# Editing a minibinder against an archaeal transcriptional regulator

We start with a helical minibinder of 69 residues, resting its second and fourth helices against a putative HTH-type transcriptional regulator from Archaea.

Target: MTSGFLDDKFYEELAEFCKGQANPKRLKILHLLSDGEKTVGEISRMLGIPQANISQHLGYMRRAGVVKARRVGSTVYYSVADSRISEACGLISQVVADRIGITVREKAR

Starting binder: QDEDIENLDLLGYLPILYKLLNEFEKDGSVSESEVRYVRRVFRRAYRKAETEDDRIELDAAYEIFEQLI

Every structure and change in binding we discuss is computed, not measured.

From the binder's helix 2, Tyr18, Asn22 and Glu25 meet the target between Pro50 and Gln56. From helix 4, Ile64 and Gln67 reach the same stretch, while Glu57 forms salt bridges with the target's Arg62 and Arg63, and Asp59 with its Arg71. Each variant is made from the best design so far, which we call the working design.

## N22Q + D59Q

We try N22Q + D59Q, and predicted binding rises. On helix 2, the longer Gln22 trades a hydrogen bond to the backbone of the target's Asn53 for one to Gln56. On helix 4, neutral Gln59 hydrogen-bonds to Arg71 in place of the salt bridge. The binder's Asp54 also pairs with Arg62, and its Ile56 settles against Arg71. We cannot divide the credit, and both edits enter the working design.

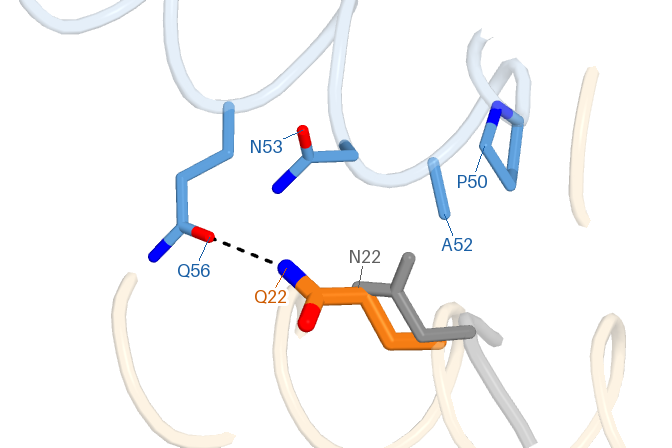
N22Q beside the target's Ala52, Asn53 and Gln56, with the old side chain gray, the new one orange and target residues blue. Dashes in these pictures mark polar contacts in a single prediction; the discussion ignores those that don't recur across predictions.

## D53G + A60V + E63K

Introduced together, D53G + A60V + E63K improve predicted binding. All sit on helix 4. Where Asp53 leaned on the target's Arg62, glycine hydrogen-bonds to it through the backbone. Val60 keeps alanine's contact with the target's Val76 and also reaches Val40, plausibly filling a hydrophobic patch better. Lys63 donates a hydrogen bond to the backbone of Ser74, which glutamate only brushed. We carry all three forward.

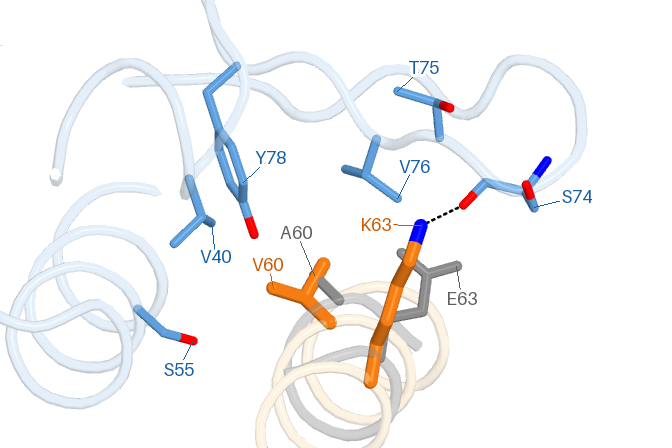
A60V and E63K with the target's Val40, Ser74 and Val76.

## E25R + D54E + E57Q

The model suggests that E25R + D54E + E57Q leaves affinity far lower, with no dependable placement for the binder. Glu25 accepted hydrogen bonds from the target's backbone at Gln51 and Ala52, a job arginine is ill suited to. Asp54 and Glu57 both paired with Arg62; one is now longer, the other uncharged. Any of these could matter, and we keep none.

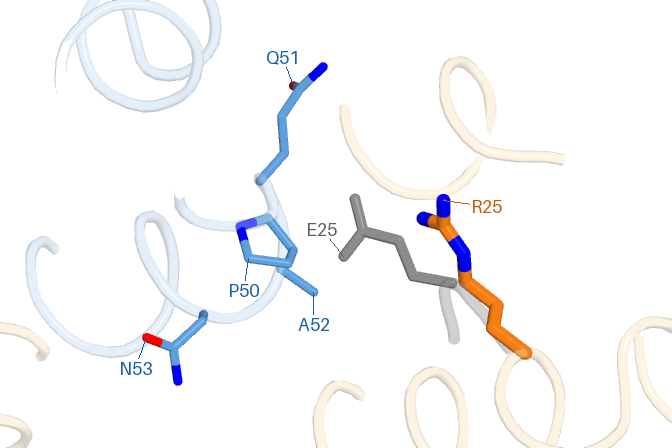
E25R, laid onto the earlier pose, near the target's Pro50, Gln51 and Ala52.

## L14F + A61Q

With L14F + A61Q, predicted affinity falls steeply, and the binder's position becomes uncertain. Leu14 on helix 2 only grazed the target's Arg63, as Ala61 on helix 4 did Ser55. Such faint contacts explain little, though a larger side chain may lack room. Both edits are dropped.

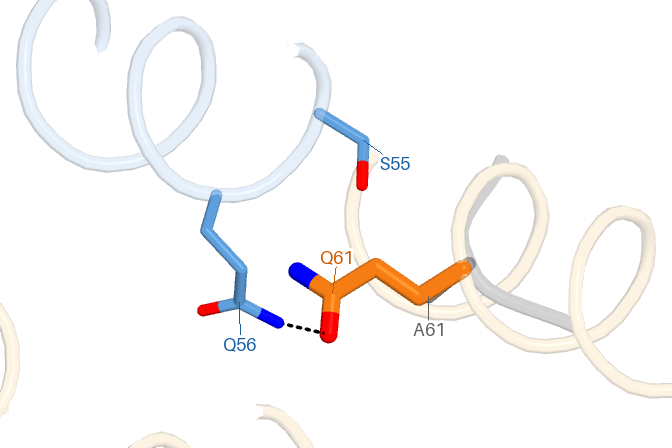
A61Q by the target's Ser55 and Gln56.

## L14D + I64M

As a result of L14D + I64M, computed affinity decreases sharply, again without a reliable pose. Asp14 puts a charge where leucine was hydrophobic, and flexible methionine replaces the branched Ile64 that rested on the target's Gln51 and Ala52. Either might unsettle the fit, so the working design stands.

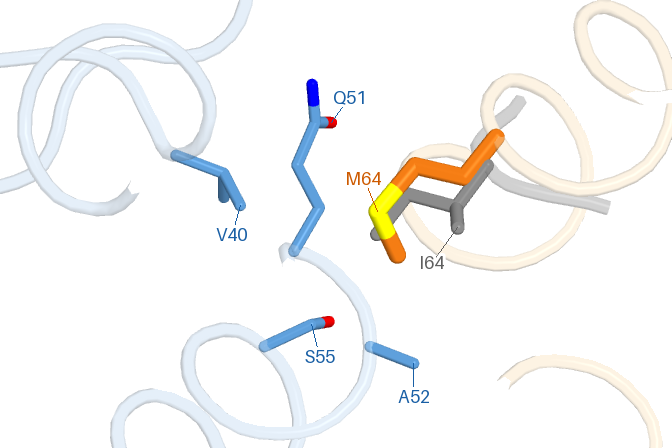
I64M among the target's Val40, Gln51, Ala52 and Ser55.

## I56V + E57Q

We try I56V + E57Q, and binding drops a long way in the model, which cannot place the binder with confidence. Ile56 lay against the target's Arg71 and Val76, and valine is a carbon shorter. Gln57 cannot form glutamate's salt bridges to Arg62 and Arg63. Two poor variants now share E57Q, which suggests the charge matters without isolating it. We discard the pair.

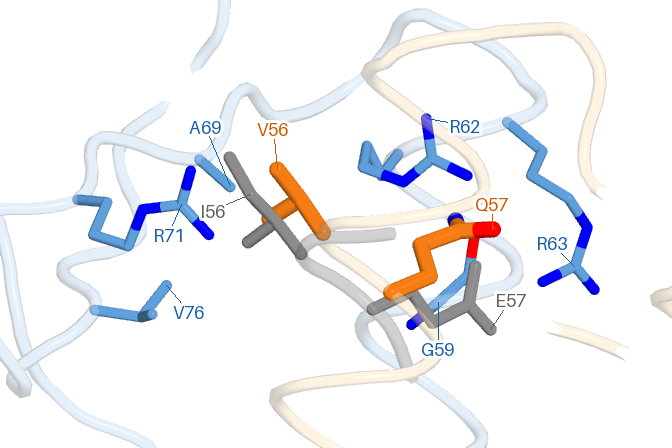
I56V and E57Q, laid onto the earlier pose, with the target's Arg62, Arg63, Arg71 and Val76.

## Y18R + D54N + K63M

In this binder, Y18R + D54N + K63M severely impairs predicted binding, and no trustworthy pose emerges. We give up the ring that covered the target's Ser55 and Gln56, the charge that paired with Arg62, and the amine that bonded to Ser74. Arg18 also brings positive charge toward an arginine-rich surface. None of this is kept.

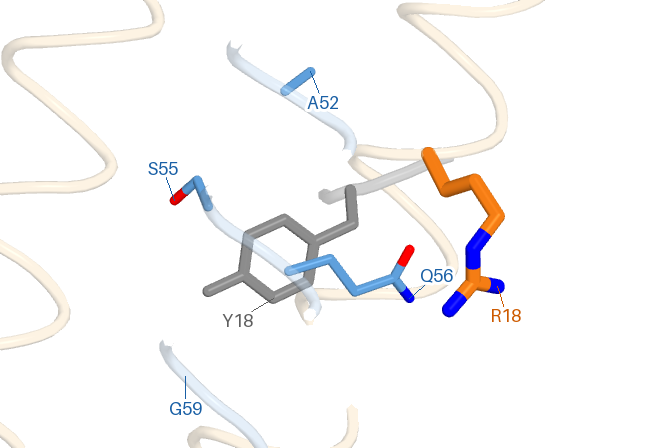
Y18R, laid onto the earlier pose, by the target's Ser55 and Gln56.

## V60I + I64V

The model suggests that V60I + I64V leaves affinity much lower than before. Ile60 still meets the target's Val76 but exchanges Val40 for Tyr78, while the smaller Val64 keeps Gln51 and Ala52. These modest changes hardly explain so large a loss, though exact shape may count here. We stay with Val60 and Ile64.

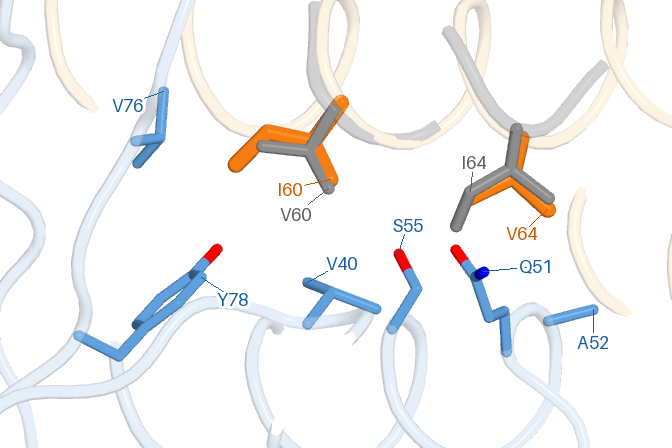
V60I and I64V with the target's Val40, Gln51, Ala52, Val76 and Tyr78.

## L21H + E25A

We modify helix 2 through L21H + E25A, and expected affinity falls heavily, leaving the pose unresolved. Leu21 had only a glancing contact with the target's Ala52. Glu25 bonded to backbone amides at the start of a target helix, a natural site for a carboxylate, and alanine cannot do that. This loss is a plausible cause, though His21 may contribute. Both are set aside.

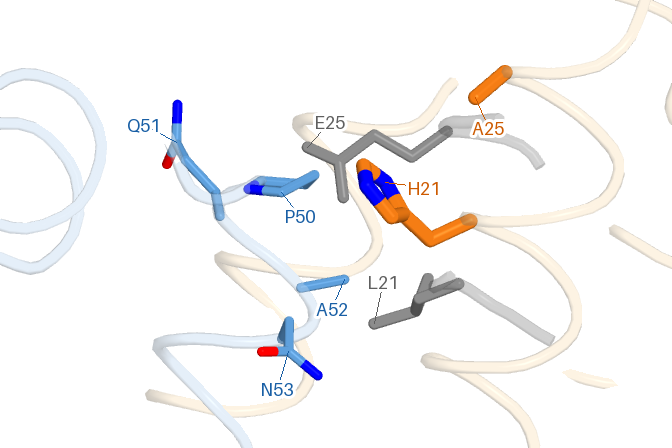
L21H and E25A, laid onto the earlier pose, near the target's Pro50, Gln51 and Ala52.

## E57D + Q67R

As a result of E57D + Q67R, predicted affinity decreases greatly. Yet Asp57 still pairs with the target's Arg62 and Arg63, and Arg67 still hydrogen-bonds to Gln51. What goes is position 57's contact with Gly59, along with a salt bridge from the binder's Glu52 to Arg71. Glutamate's reach may matter as well as its charge, or the added arginine may be unwelcome. We keep neither.

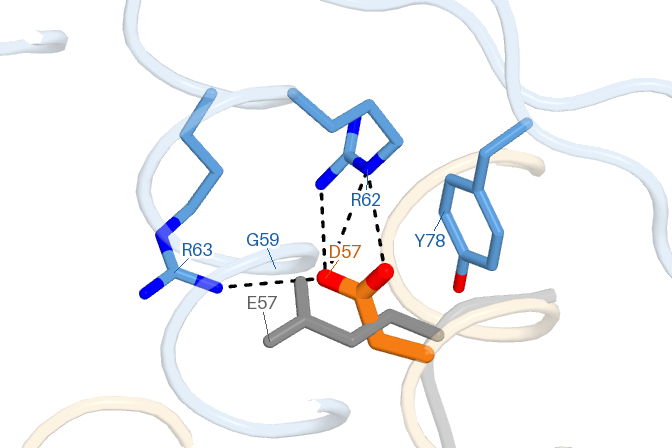
E57D facing the target's Gly59, Arg62 and Arg63.

## Q59D + E66Q

We try Q59D + E66Q, and modelled binding rises. Position 59 returns to aspartate, turning its hydrogen bond with the target's Arg71 back into a salt bridge. Position 66, also on helix 4, has no lasting target contact either way. The restored charge pair is the likelier explanation, hinting that the first variant owed its gain to Gln22, although neither is tested alone. Both edits join the working design.

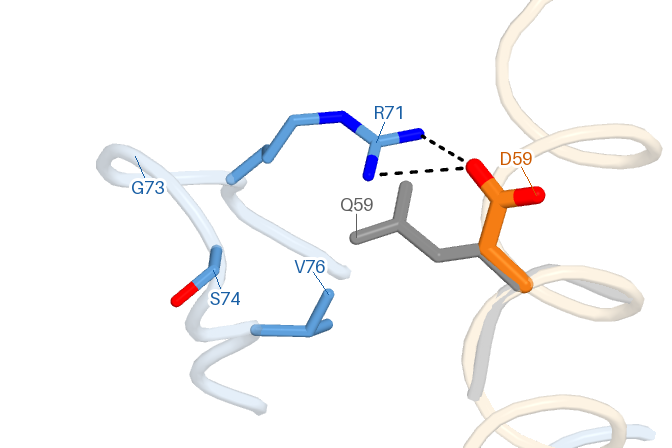
Q59D beside the target's Arg71.

## L14F + E23H

Introducing L14F + E23H strongly impairs predicted binding. Phe14 skims the target's Arg63 as leucine did, and position 23 on helix 2 stays clear of the target. However, the binder shifts, bringing its Asp2 to the target's Lys25 and His57. The edited residues' contacts do not explain this, and we leave both edits behind.

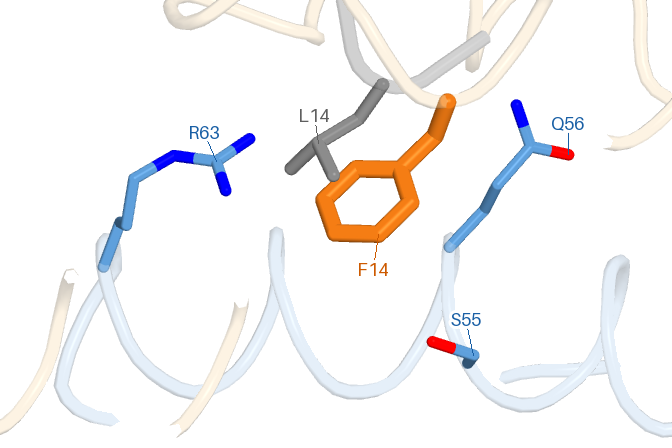
L14F near the target's Arg63, with the old binder laid onto the new pose.

## L10I + L14F + R44F

The model suggests that L10I + L14F + R44F leaves affinity about where it was. Positions 10 and 44 make no steady target contact. Phe14 now lies against the target's Arg63, while the binder's Leu11 loses that contact, perhaps an even trade, and Tyr18 gains a hydrogen bond to the backbone of Ser55. So Phe14 can be tolerated in some company, but the working design is unchanged.

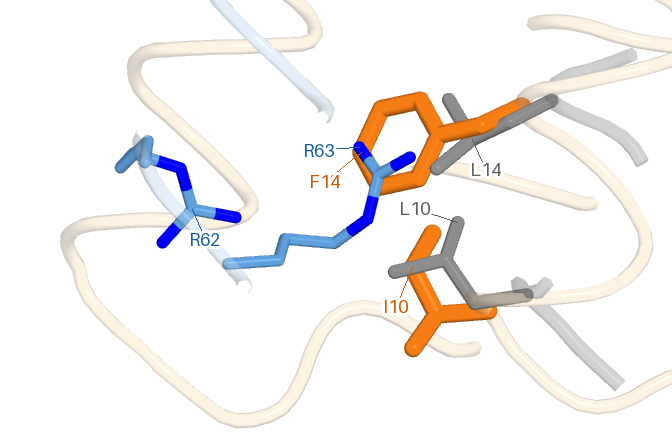
L10I and L14F, shown with the target's Arg62 and Arg63.

## V60F + K63Y

With V60F + K63Y, computed affinity falls a great deal. Phe60 touches the target's Val40 but loses Val76, Tyr63 gives up the bond to Ser74, and the binder's Gly53 lets go of Arg62. The bulky rings may keep helix 4 from seating closely, so we pass over both.

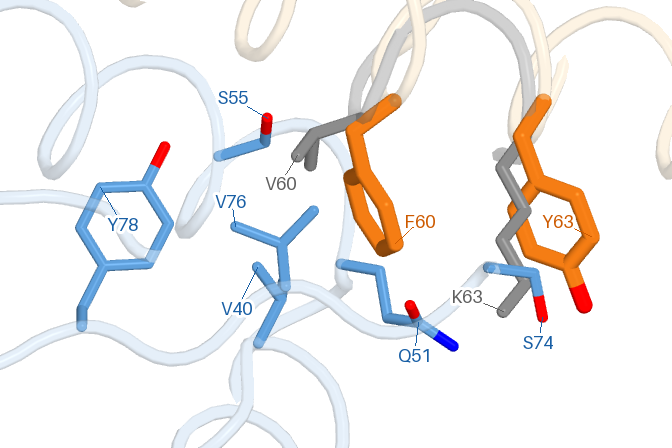
V60F and K63Y with the target's Val40, Ser74 and Val76.

## V41A + K63A

As a result of V41A + K63A, predicted affinity decreases. Ala63 cannot make lysine's hydrogen bond to the backbone of the target's Ser74, which may account for it. Position 41 on helix 3 has no steady target contact, but shrinking it could affect the binder's own fold. We retain valine and lysine.

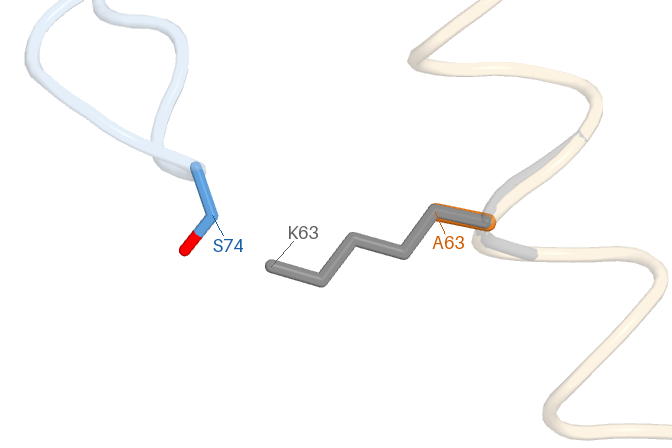
K63A opposite the target's Ser74.

## L14I + Y18W + Q67N

We try L14I + Y18W + Q67N, and binding drops substantially in the model. Ile14 sits more fully against the target's Arg63, and Trp18 adds Ala52 to tyrosine's contacts with Ser55 and Gln56. The shorter Asn67 loses only a faint touch on Gln51. The contacts do not account for the decline, a reminder that touching more need not help. These edits are not adopted.

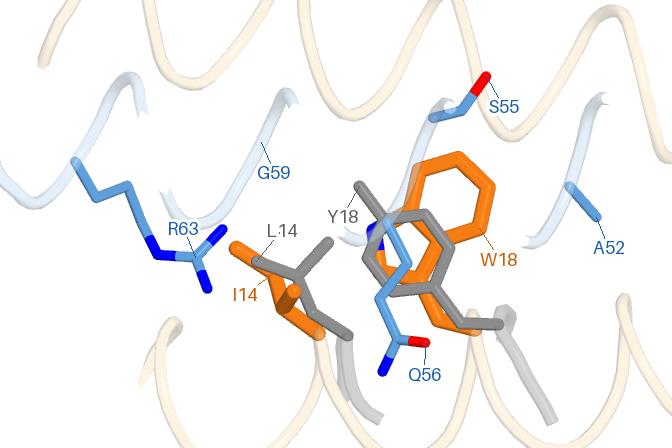
L14I and Y18W with the target's Ala52, Ser55, Gln56 and Arg63.

## What this target wants

Our best design is the one reached with Q59D + E66Q. It differs from the start by N22Q + D53G + A60V + E63K + E66Q, and is predicted to bind far better, with a confidently modelled interface.

Final binder: QDEDIENLDLLGYLPILYKLLQEFEKDGSVSESEVRYVRRVFRRAYRKAETEGDRIELDVAYKIFQQLI

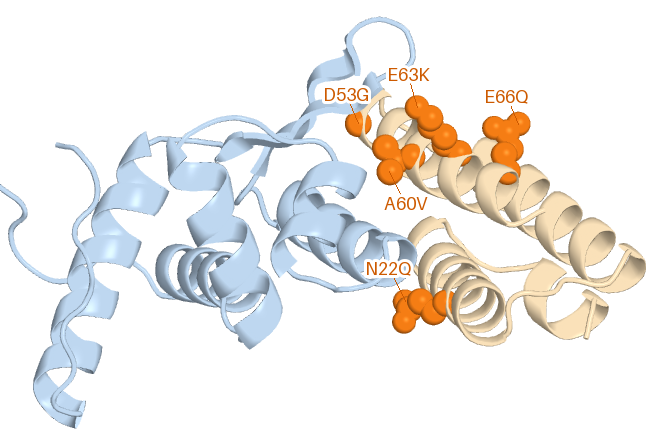
The final complex, target pale blue and binder pale orange, with side chains that differ from the start as orange spheres.

Because edits always come in groups, the lessons for single positions are inferences. The predictions favor an acidic helix 4 facing the target's arginines: Asp54 for Arg62, Glu57 for Arg62 and Arg63, and Glu52 and Asp59 for Arg71. Gly53 adds a backbone bond to Arg62, and Lys63 supplies a donor for the backbone of Ser74. Among these, they favor branched hydrophobic residues of just the present size: Ile56 against Arg71 and Val76, Val60 against Val40 and Val76, and Ile64 against Gln51 and Ala52.

On helix 2, they favor Glu25 accepting hydrogen bonds from the target's backbone at Gln51 and Ala52, Gln22 bonding to Asn53 and Gln56, Tyr18 covering Ser55 and Gln56, and Leu11 beside Arg63.

They argue against neutralizing or shortening Glu57, replacing Glu25 or Tyr18, enlarging Val60 or Ala61, and removing the amine of Lys63. Even conservative swaps appear in variants that fare poorly, so the predictions favor matching this target's shape as carefully as its charge.